Designing a minibinder against a bacterial thioredoxin family protein

The target is a bacterial thioredoxin family protein, or possibly one domain of it. Its binding site combines loops bearing aromatic residues with a positively charged helical patch.

Target sequence: MQQDQATPIVNNQNQAEPSKQAGEYLAFSEQAFNSSTNQRILFFHAPWCPQCRDLDKDISANTVPAGVTIFKTDFDSSQDLKKKYGVTQQTTVVLVDSNGNLVKKFVAYDSPTLKSVVTNLL

Starting binder, 89 residues: NRRRRIMEKNKVLREKVRKAKEYAEKNGSGLTREEVAYKFYLLVKEEFGETEELEELLDKLGDVIESFVRDSSVTQSTFYDRLIEALKQ

Folding the sequences together gives this model.
């Protein structure tokens, strides 16, 4: 059998690293959100809320899972996004599908950690 | 003197909150509870900047802000009174 001597087949000759994207924590922007190929989570953050600041610090101090981008989304100014996803409380995290439609919502207010976000949304 | 400077800033902030209270009582607010909380945050940010002291003050005031935002029986006027009192130390 000559296949035991073959080098591993790469599906794309220059595609050595195309599917492994680091987890990211970014400020929300339409450009970054719409161009992302990762699983996308919106984190509705209000600076006047201690629980939001706690979650922000916890995400920043830890590693967002590979293939996931969390978008820090301003709760106070993001009226269209809040209406689209039915967000009424700060510290809400929203998972969307590839079309930007709501998959799941989780209010992280009582457990403001990256672990709780991952456990409840992913 | 860090403590004295914080007390001076708190005094300025109390006056700004008192003016906001007077305005809302005379003209109505029309704001959601969250919008009121955010406007107070902007007053703190104006006075303290993006500093450790801003973070400490917002943490200290967290229960006052949360009770207003989440308890519909707490009026905007009562919220402002509680903020003014908490800012006296």

At the outset, binder helices 2 and 3 gather around the target's loop residue Trp48, near its Pro47, Phe75 and Asp76. Helix 3 also reaches the target's Tyr109 and its helical residues Arg53 and Lys57. Each step makes substitutions in the best binder so far, called the parent. All structures, gains, losses and neutral effects here are computed estimates, not measurements.

1. What happens when Y38F removes a hydroxyl group from helix 2? Result: predicted affinity is essentially unchanged, and the starting design remains the parent. Phenylalanine rests against the target's Trp48 and Asp76 just as tyrosine does, which suggests that the ring provides the contact and the hydroxyl adds little.

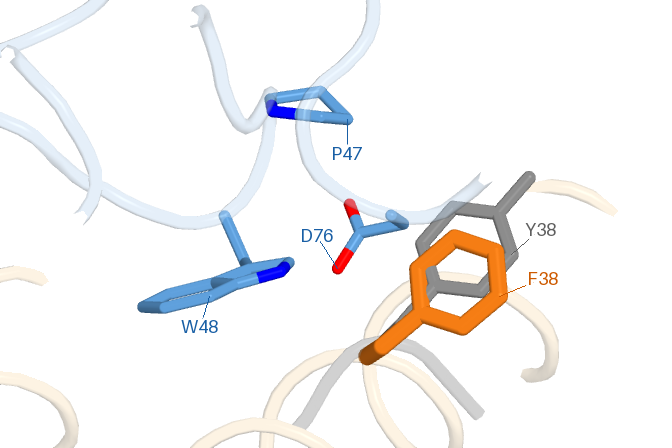
Y38F beside target Pro47, Trp48 and Asp76, with the old side chain gray, the new one orange and target residues blue. The close-ups each come from a single predicted structure, whose polar contacts are dashed; a bond that most other predictions lack is treated as absent in the text.

2. How does helix 3 respond to E55M with D59E? Result: predicted affinity decreases sharply. Binder Glu55 forms salt bridges with target Arg53 and Lys57, whereas neutral methionine only lies against Arg53. The longer acid at 59 switches from Arg53 to Lys57. Losing charge pairs is a likely cause, though the two substitutions cannot be judged separately.

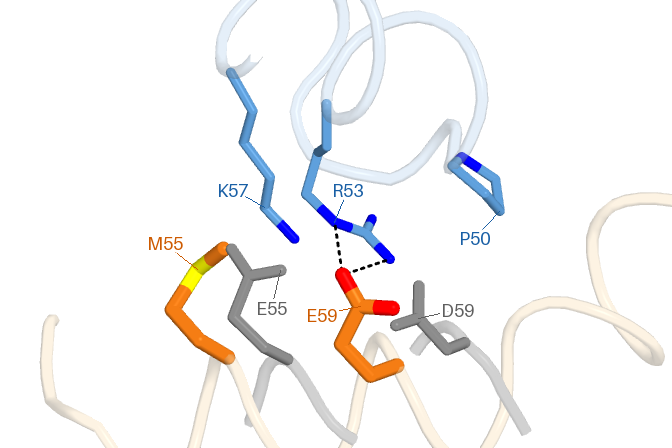
E55M and D59E with target Pro50, Arg53 and Lys57.

3. What does E55V do on its own? Result: the variant is expected to be a weaker binder. Valine is short and uncharged, so it gives up both salt bridges and only grazes target Arg53. This single change suggests that the basic patch favors an acid at binder position 55.

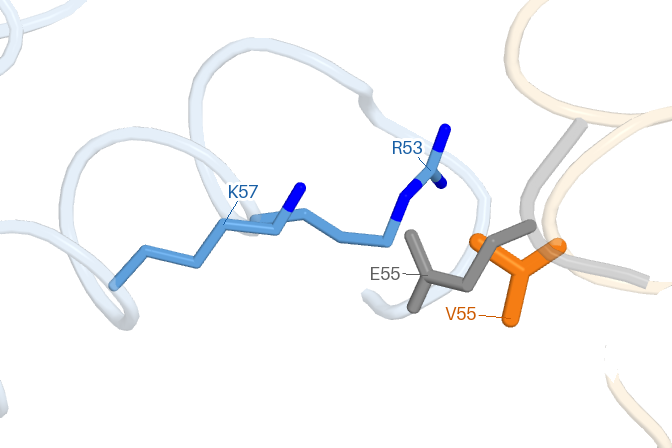
E55V with target Arg53 and Lys57.

4. What if L58N puts a polar amide one turn further along helix 3? Result: the design ranks far worse. Binder Leu58 lies against target Arg53, while the variant cannot be placed reliably on the target. Arginine has a hydrocarbon stem beneath its charged tip, and leucine may suit that surface better than asparagine does.

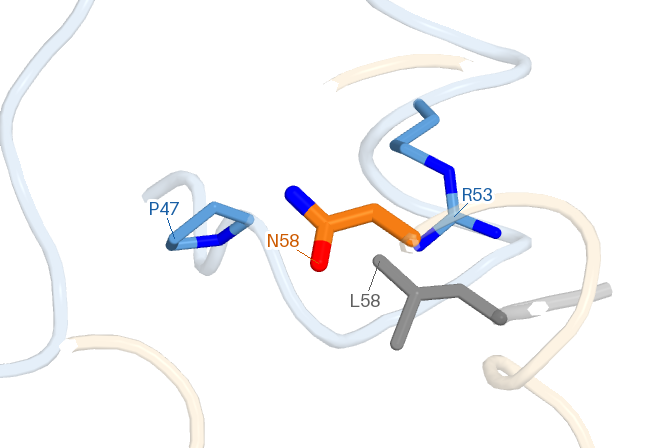
L58N with target Pro47 and Arg53.

5. How do Y41L, E55Y and E66I fare together? Result: they are expected to reduce affinity greatly. In the parent, Tyr41 on helix 2 covers target Pro47 and Trp48, Glu55 pairs with the basic patch, and Glu66 on helix 3 hydrogen bonds to target Tyr109. The variant has no dependable modelled arrangement, so the cost of removing the ring or either acid is unclear.

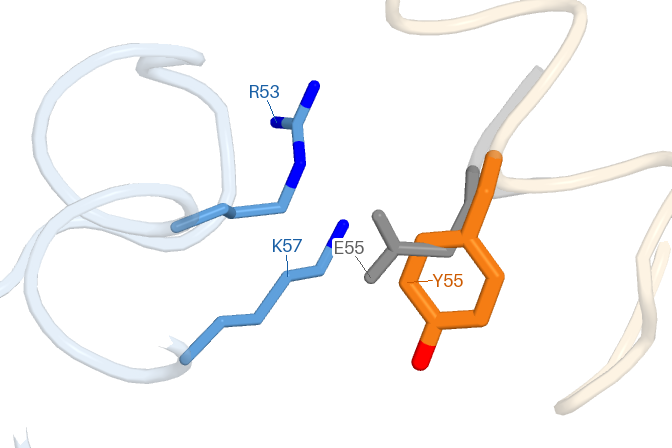
E55Y overlaid on the parent's pose, with target Arg53 and Lys57.

6. What follows from pairing E55I with R70Y on helix 3? Result: predicted affinity falls steeply, and no clear binding mode emerges. Isoleucine cannot form the salt bridges of binder Glu55, which probably contributes. Binder Arg70 only brushes target Gln89 and Tyr109 in the parent, so its contacts say little about the tyrosine's role.

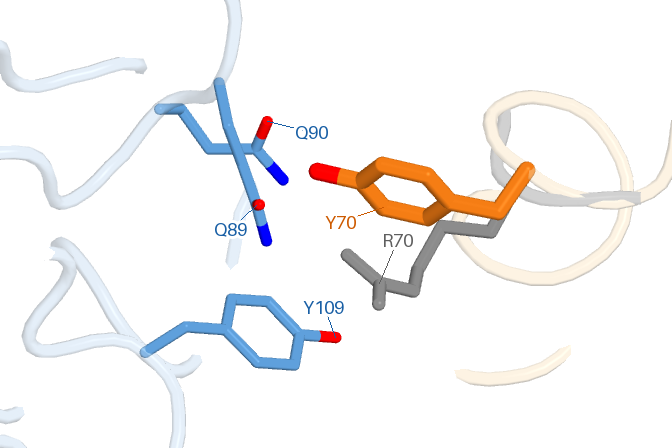
R70Y overlaid on the parent's pose, with target Gln89, Gln90 and Tyr109.

7. And if R70Y comes with Y38F and L58V? Result: this variant ranks far below the parent. Binder Tyr70 hydrogen bonds to target Gln90, Val58 meets target Trp48 in place of Arg53, and Phe38 trades target Trp48 for Pro47. Binder Glu34 also leaves the tryptophan and gains a salt bridge to target Lys82. The new polar contacts apparently do not make up for the rearranged packing.

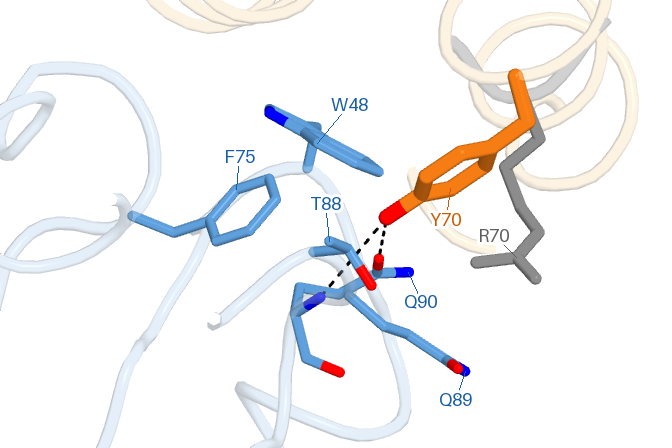
R70Y with target Trp48, Gln89 and Gln90, the parent overlaid on the new pose.

8. What is the effect of Y38E with E55N? Result: predicted affinity decreases. Binder Glu38 loses the ring's contact with target Trp48 and brings a negative charge close to target Asp76. Binder Asn55 hydrogen bonds to target Arg53 but cannot form salt bridges. Both added repulsion and lost attraction may contribute.

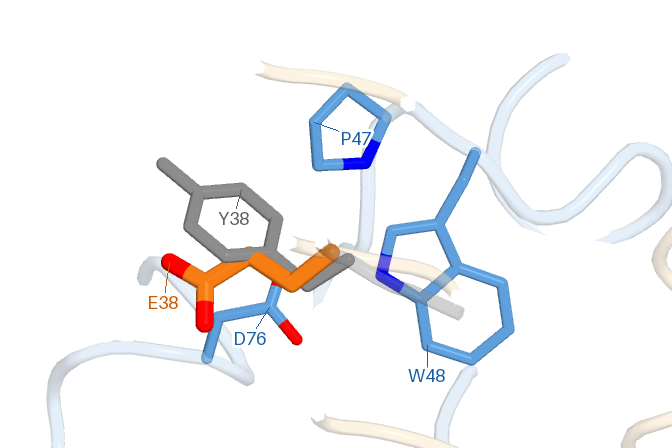
Y38E with target Pro47, Trp48 and Asp76.

9. What comes of introducing two aspartates, E55D and S77D? Result: the pair is expected to enhance affinity, and this design becomes the parent. Binder Asp55 keeps both salt bridges to target Arg53 and Lys57, while binder Glu50 replaces Asp59 as a partner of that arginine. Asp77, on binder helix 4, makes no lasting target contact. A shorter acid may hold its partners with less flexibility to lose, but neither substitution is tested alone.

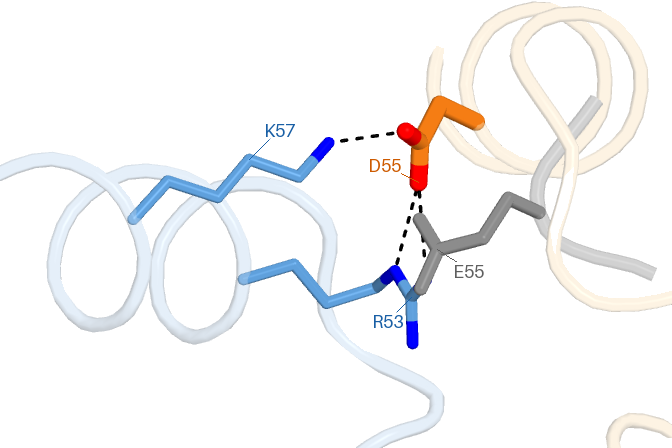
E55D with target Arg53 and Lys57.

10. How does the new parent take L58R? Result: it is expected to become a much weaker binder, with no reliable placement on the target. Arginine would put a positive charge where leucine touches target Arg53. Since asparagine also fares badly here, loss of leucine's nonpolar fit is the simplest shared explanation.

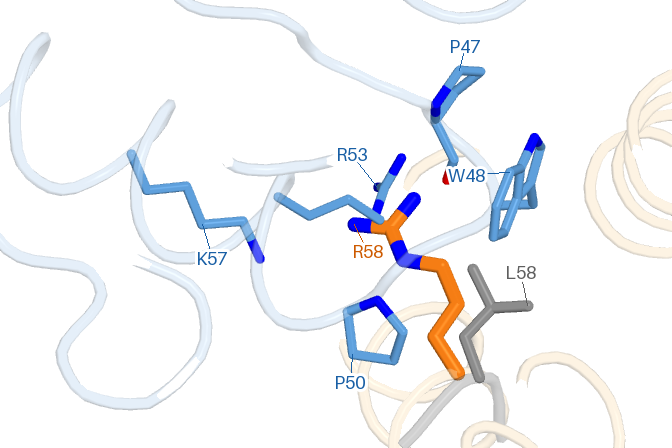
L58R overlaid on the parent's pose, with target Trp48, Arg53 and Lys57.

11. What does E34P do in helix 2? Result: the ranking stays about level, and the parent is retained. Binder Glu34 touches target Trp48, whereas proline touches target Phe75. Exchanging one aromatic neighbor for another appears to be an even trade.

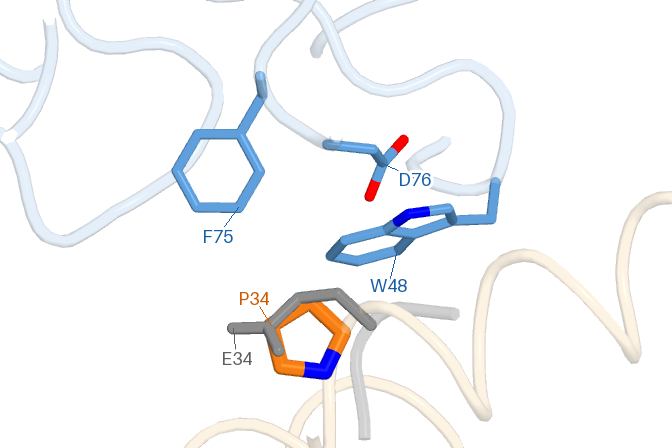
E34P with target Trp48, Phe75 and Asp76.

12. What happens when D55W and I65Y add two aromatic side chains to helix 3? Result: predicted affinity decreases greatly. Tryptophan removes the acid facing target Arg53 and Lys57, and tyrosine replaces an isoleucine lying against target Trp48. Lost charge pairing and crowding are both plausible, but the modelled complex is too uncertain to show either.

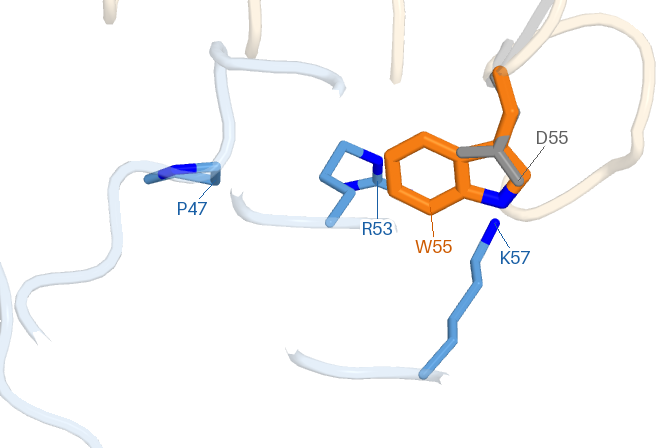
D55W overlaid on the parent's pose, with target Pro47, Arg53 and Lys57.

13. Where do Y38W, Y41R and R70Y leave the design? Result: it ranks far worse. Both of the parent's replaced tyrosines contact target Pro47 and Trp48, and its Arg70 hydrogen bonds to the backbone of target Thr88. Added bulk and charge may disturb that nonpolar packing, although the variant gives no trustworthy geometry to check.

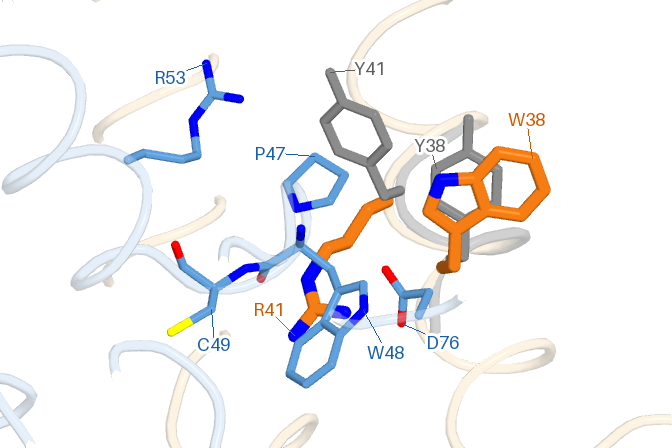
Y38W and Y41R overlaid on the parent's pose, with target Pro47, Trp48 and Asp76.

14. What about A37M in helix 2, with the loop substitutions S72P and V74I? Result: predicted affinity holds about steady, and none is carried forward. Methionine touches target Trp48 as alanine does, and neither loop position engages the target consistently. The binder shifts, so its Asp59 gains salt bridges to target Arg53 and Lys57, while its Tyr38 loses packing and its Glu50 loses a salt bridge. These changes may cancel out.

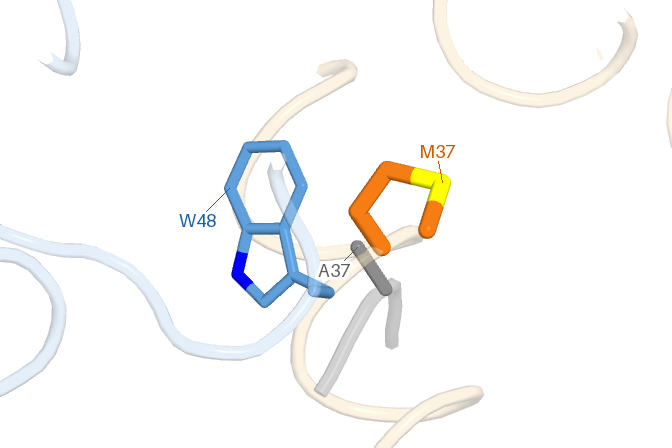
A37M with target Trp48.

15. How does A37Q combine with E66D? Result: the pair is expected to reduce affinity sharply. Binder Gln37 still touches target Trp48, and Asp66 hydrogen bonds to target Gln51 and Tyr109 in place of Gln90. Binder Arg70 gains target Tyr109 and Asp110, but the salt bridges from binder Glu50 to target Arg53 and from binder Asp55 to target Lys57 disappear. A polar amide against the tryptophan may be costly, though the contacts do not settle the cause.

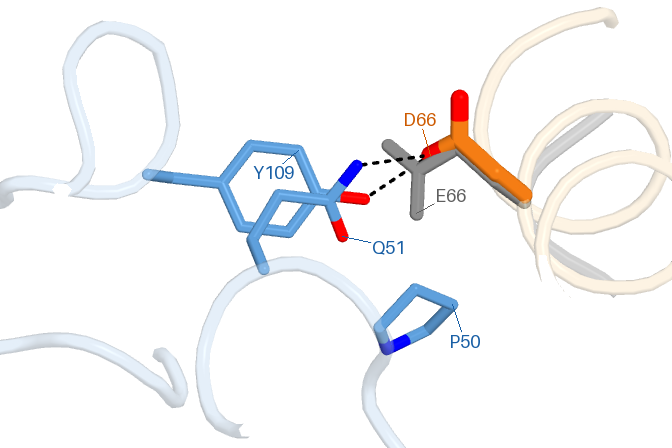
E66D with target Pro50, Gln51 and Tyr109, the parent overlaid on the new pose.

16. What if E66D comes with Y38F and V69I? Result: predicted affinity increases, and all three enter the parent. The binder shifts, with Phe38 against target Trp48 and Asp76, and Ile69 on helix 3 keeping valine's contact with that tryptophan. Binder Asp66 and Arg70 find the same partners as in step 15, and the same two salt bridges are lost, but binder Asp59 now pairs with target Arg53 and moves away from the like charge of target Asp54. Better charge matching and a more hydrophobic surround for the tryptophan may both help, with no single substitution shown to be responsible.

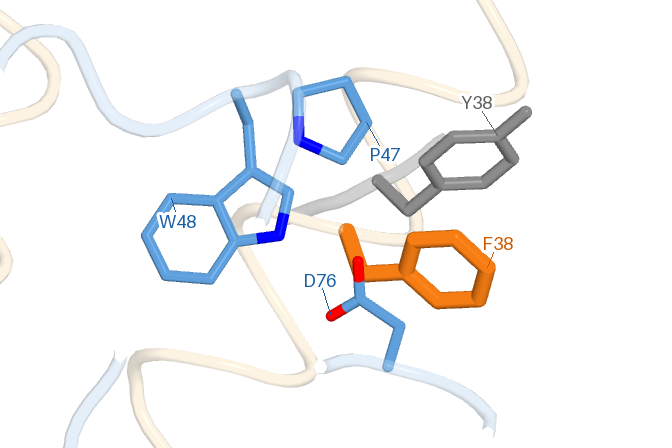
Y38F with target Pro47, Trp48 and Asp76.

17. What does E34P do in this parent? Result: the variant is expected to be a stronger binder and becomes the parent. Binder Glu34 touches target Trp48 and Phe75, and proline keeps only Trp48, the contact it lacks in step 11. That difference may explain why the same substitution is neutral there. Proline might also steady the early part of helix 2, since no added contact accounts for the gain.

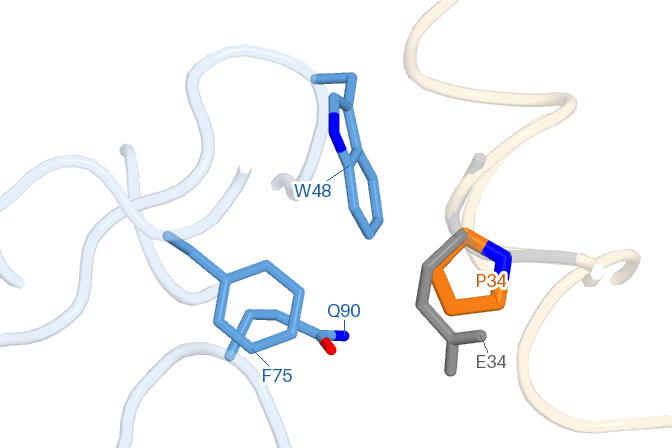
E34P with target Trp48, Phe75 and Gln90.

18. How do F38W, D55E and D59N act together? Result: predicted affinity decreases steeply, so the parent stays. Binder Trp38 keeps phenylalanine's partners. Binder Glu55 forms its salt bridge with target Lys57 in place of Arg53, and Asn59 exchanges bridges to both for a hydrogen bond to that arginine. Binder Asp66 also loses target Gln51. Weaker charge pairing at the arginine is a plausible cause, though the larger ring may contribute.

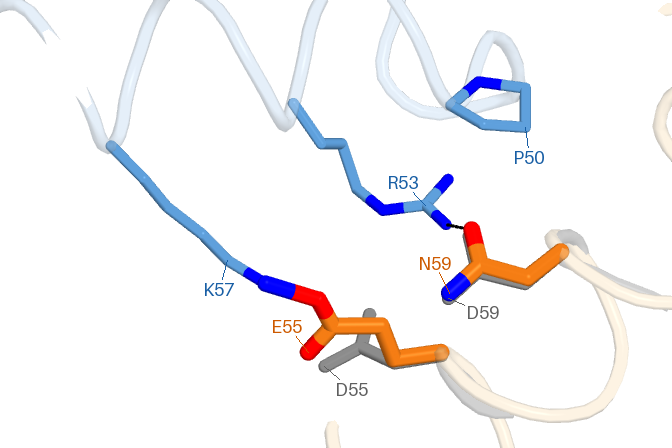
D55E and D59N with target Pro50, Arg53 and Lys57, the parent overlaid on the new pose.

The best design comes from step 17 and carries E34P, Y38F, E55D, E66D, V69I and S77D. It ranks far better than the starting binder, and its interface is predicted with confidence.

Final sequence: NRRRRIMEKNKVLREKVRKAKEYAEKNGSGLTRPEVAFKFYLLVKEEFGETEELDELLDKLGDVIDSFIRDSSVTQDTFYDRLIEALKQ

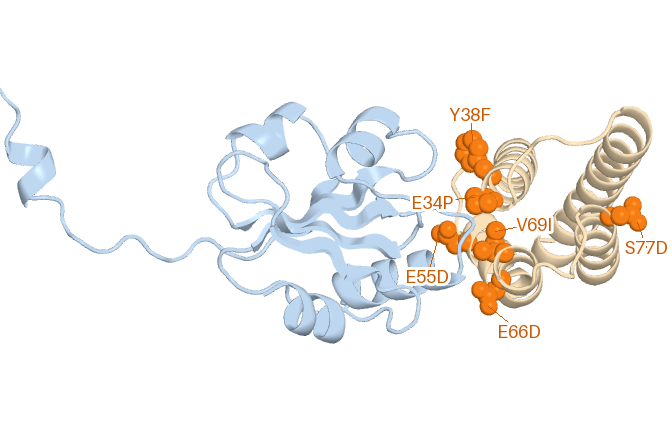
The final complex, with the target pale blue, the binder pale orange and side chains that differ from the start as orange spheres.

What, then, does this target want from a binder? The predictions favor a largely nonpolar cradle for target Trp48, built from binder Pro34, Ala37, Phe38, Tyr41, Ile65 and Ile69. Position 38 accepts phenylalanine or tyrosine, position 37 appears to tolerate methionine, and the benefit of proline at 34 depends on the rest of the design. Variants that add charge at 38 or 41, glutamine at 37, or greater aromatic bulk at 38 or 65 rank worse, although each carries other substitutions too.

At target Arg53 and Lys57, the predictions favor aspartates at binder positions 55 and 59, with Leu58 against the arginine. Every variant lacking an acid at 55 or leucine at 58 ranks worse, making these the clearest losses to avoid. Further along helix 3, the favored design sets binder Asp66 against target Gln51 and Tyr109, and binder Arg70 against target Tyr109 and Asp110. Those contacts also occur in a poorly ranked variant, so they are not expected to be enough without a well-fitted cradle and acids paired with the basic patch.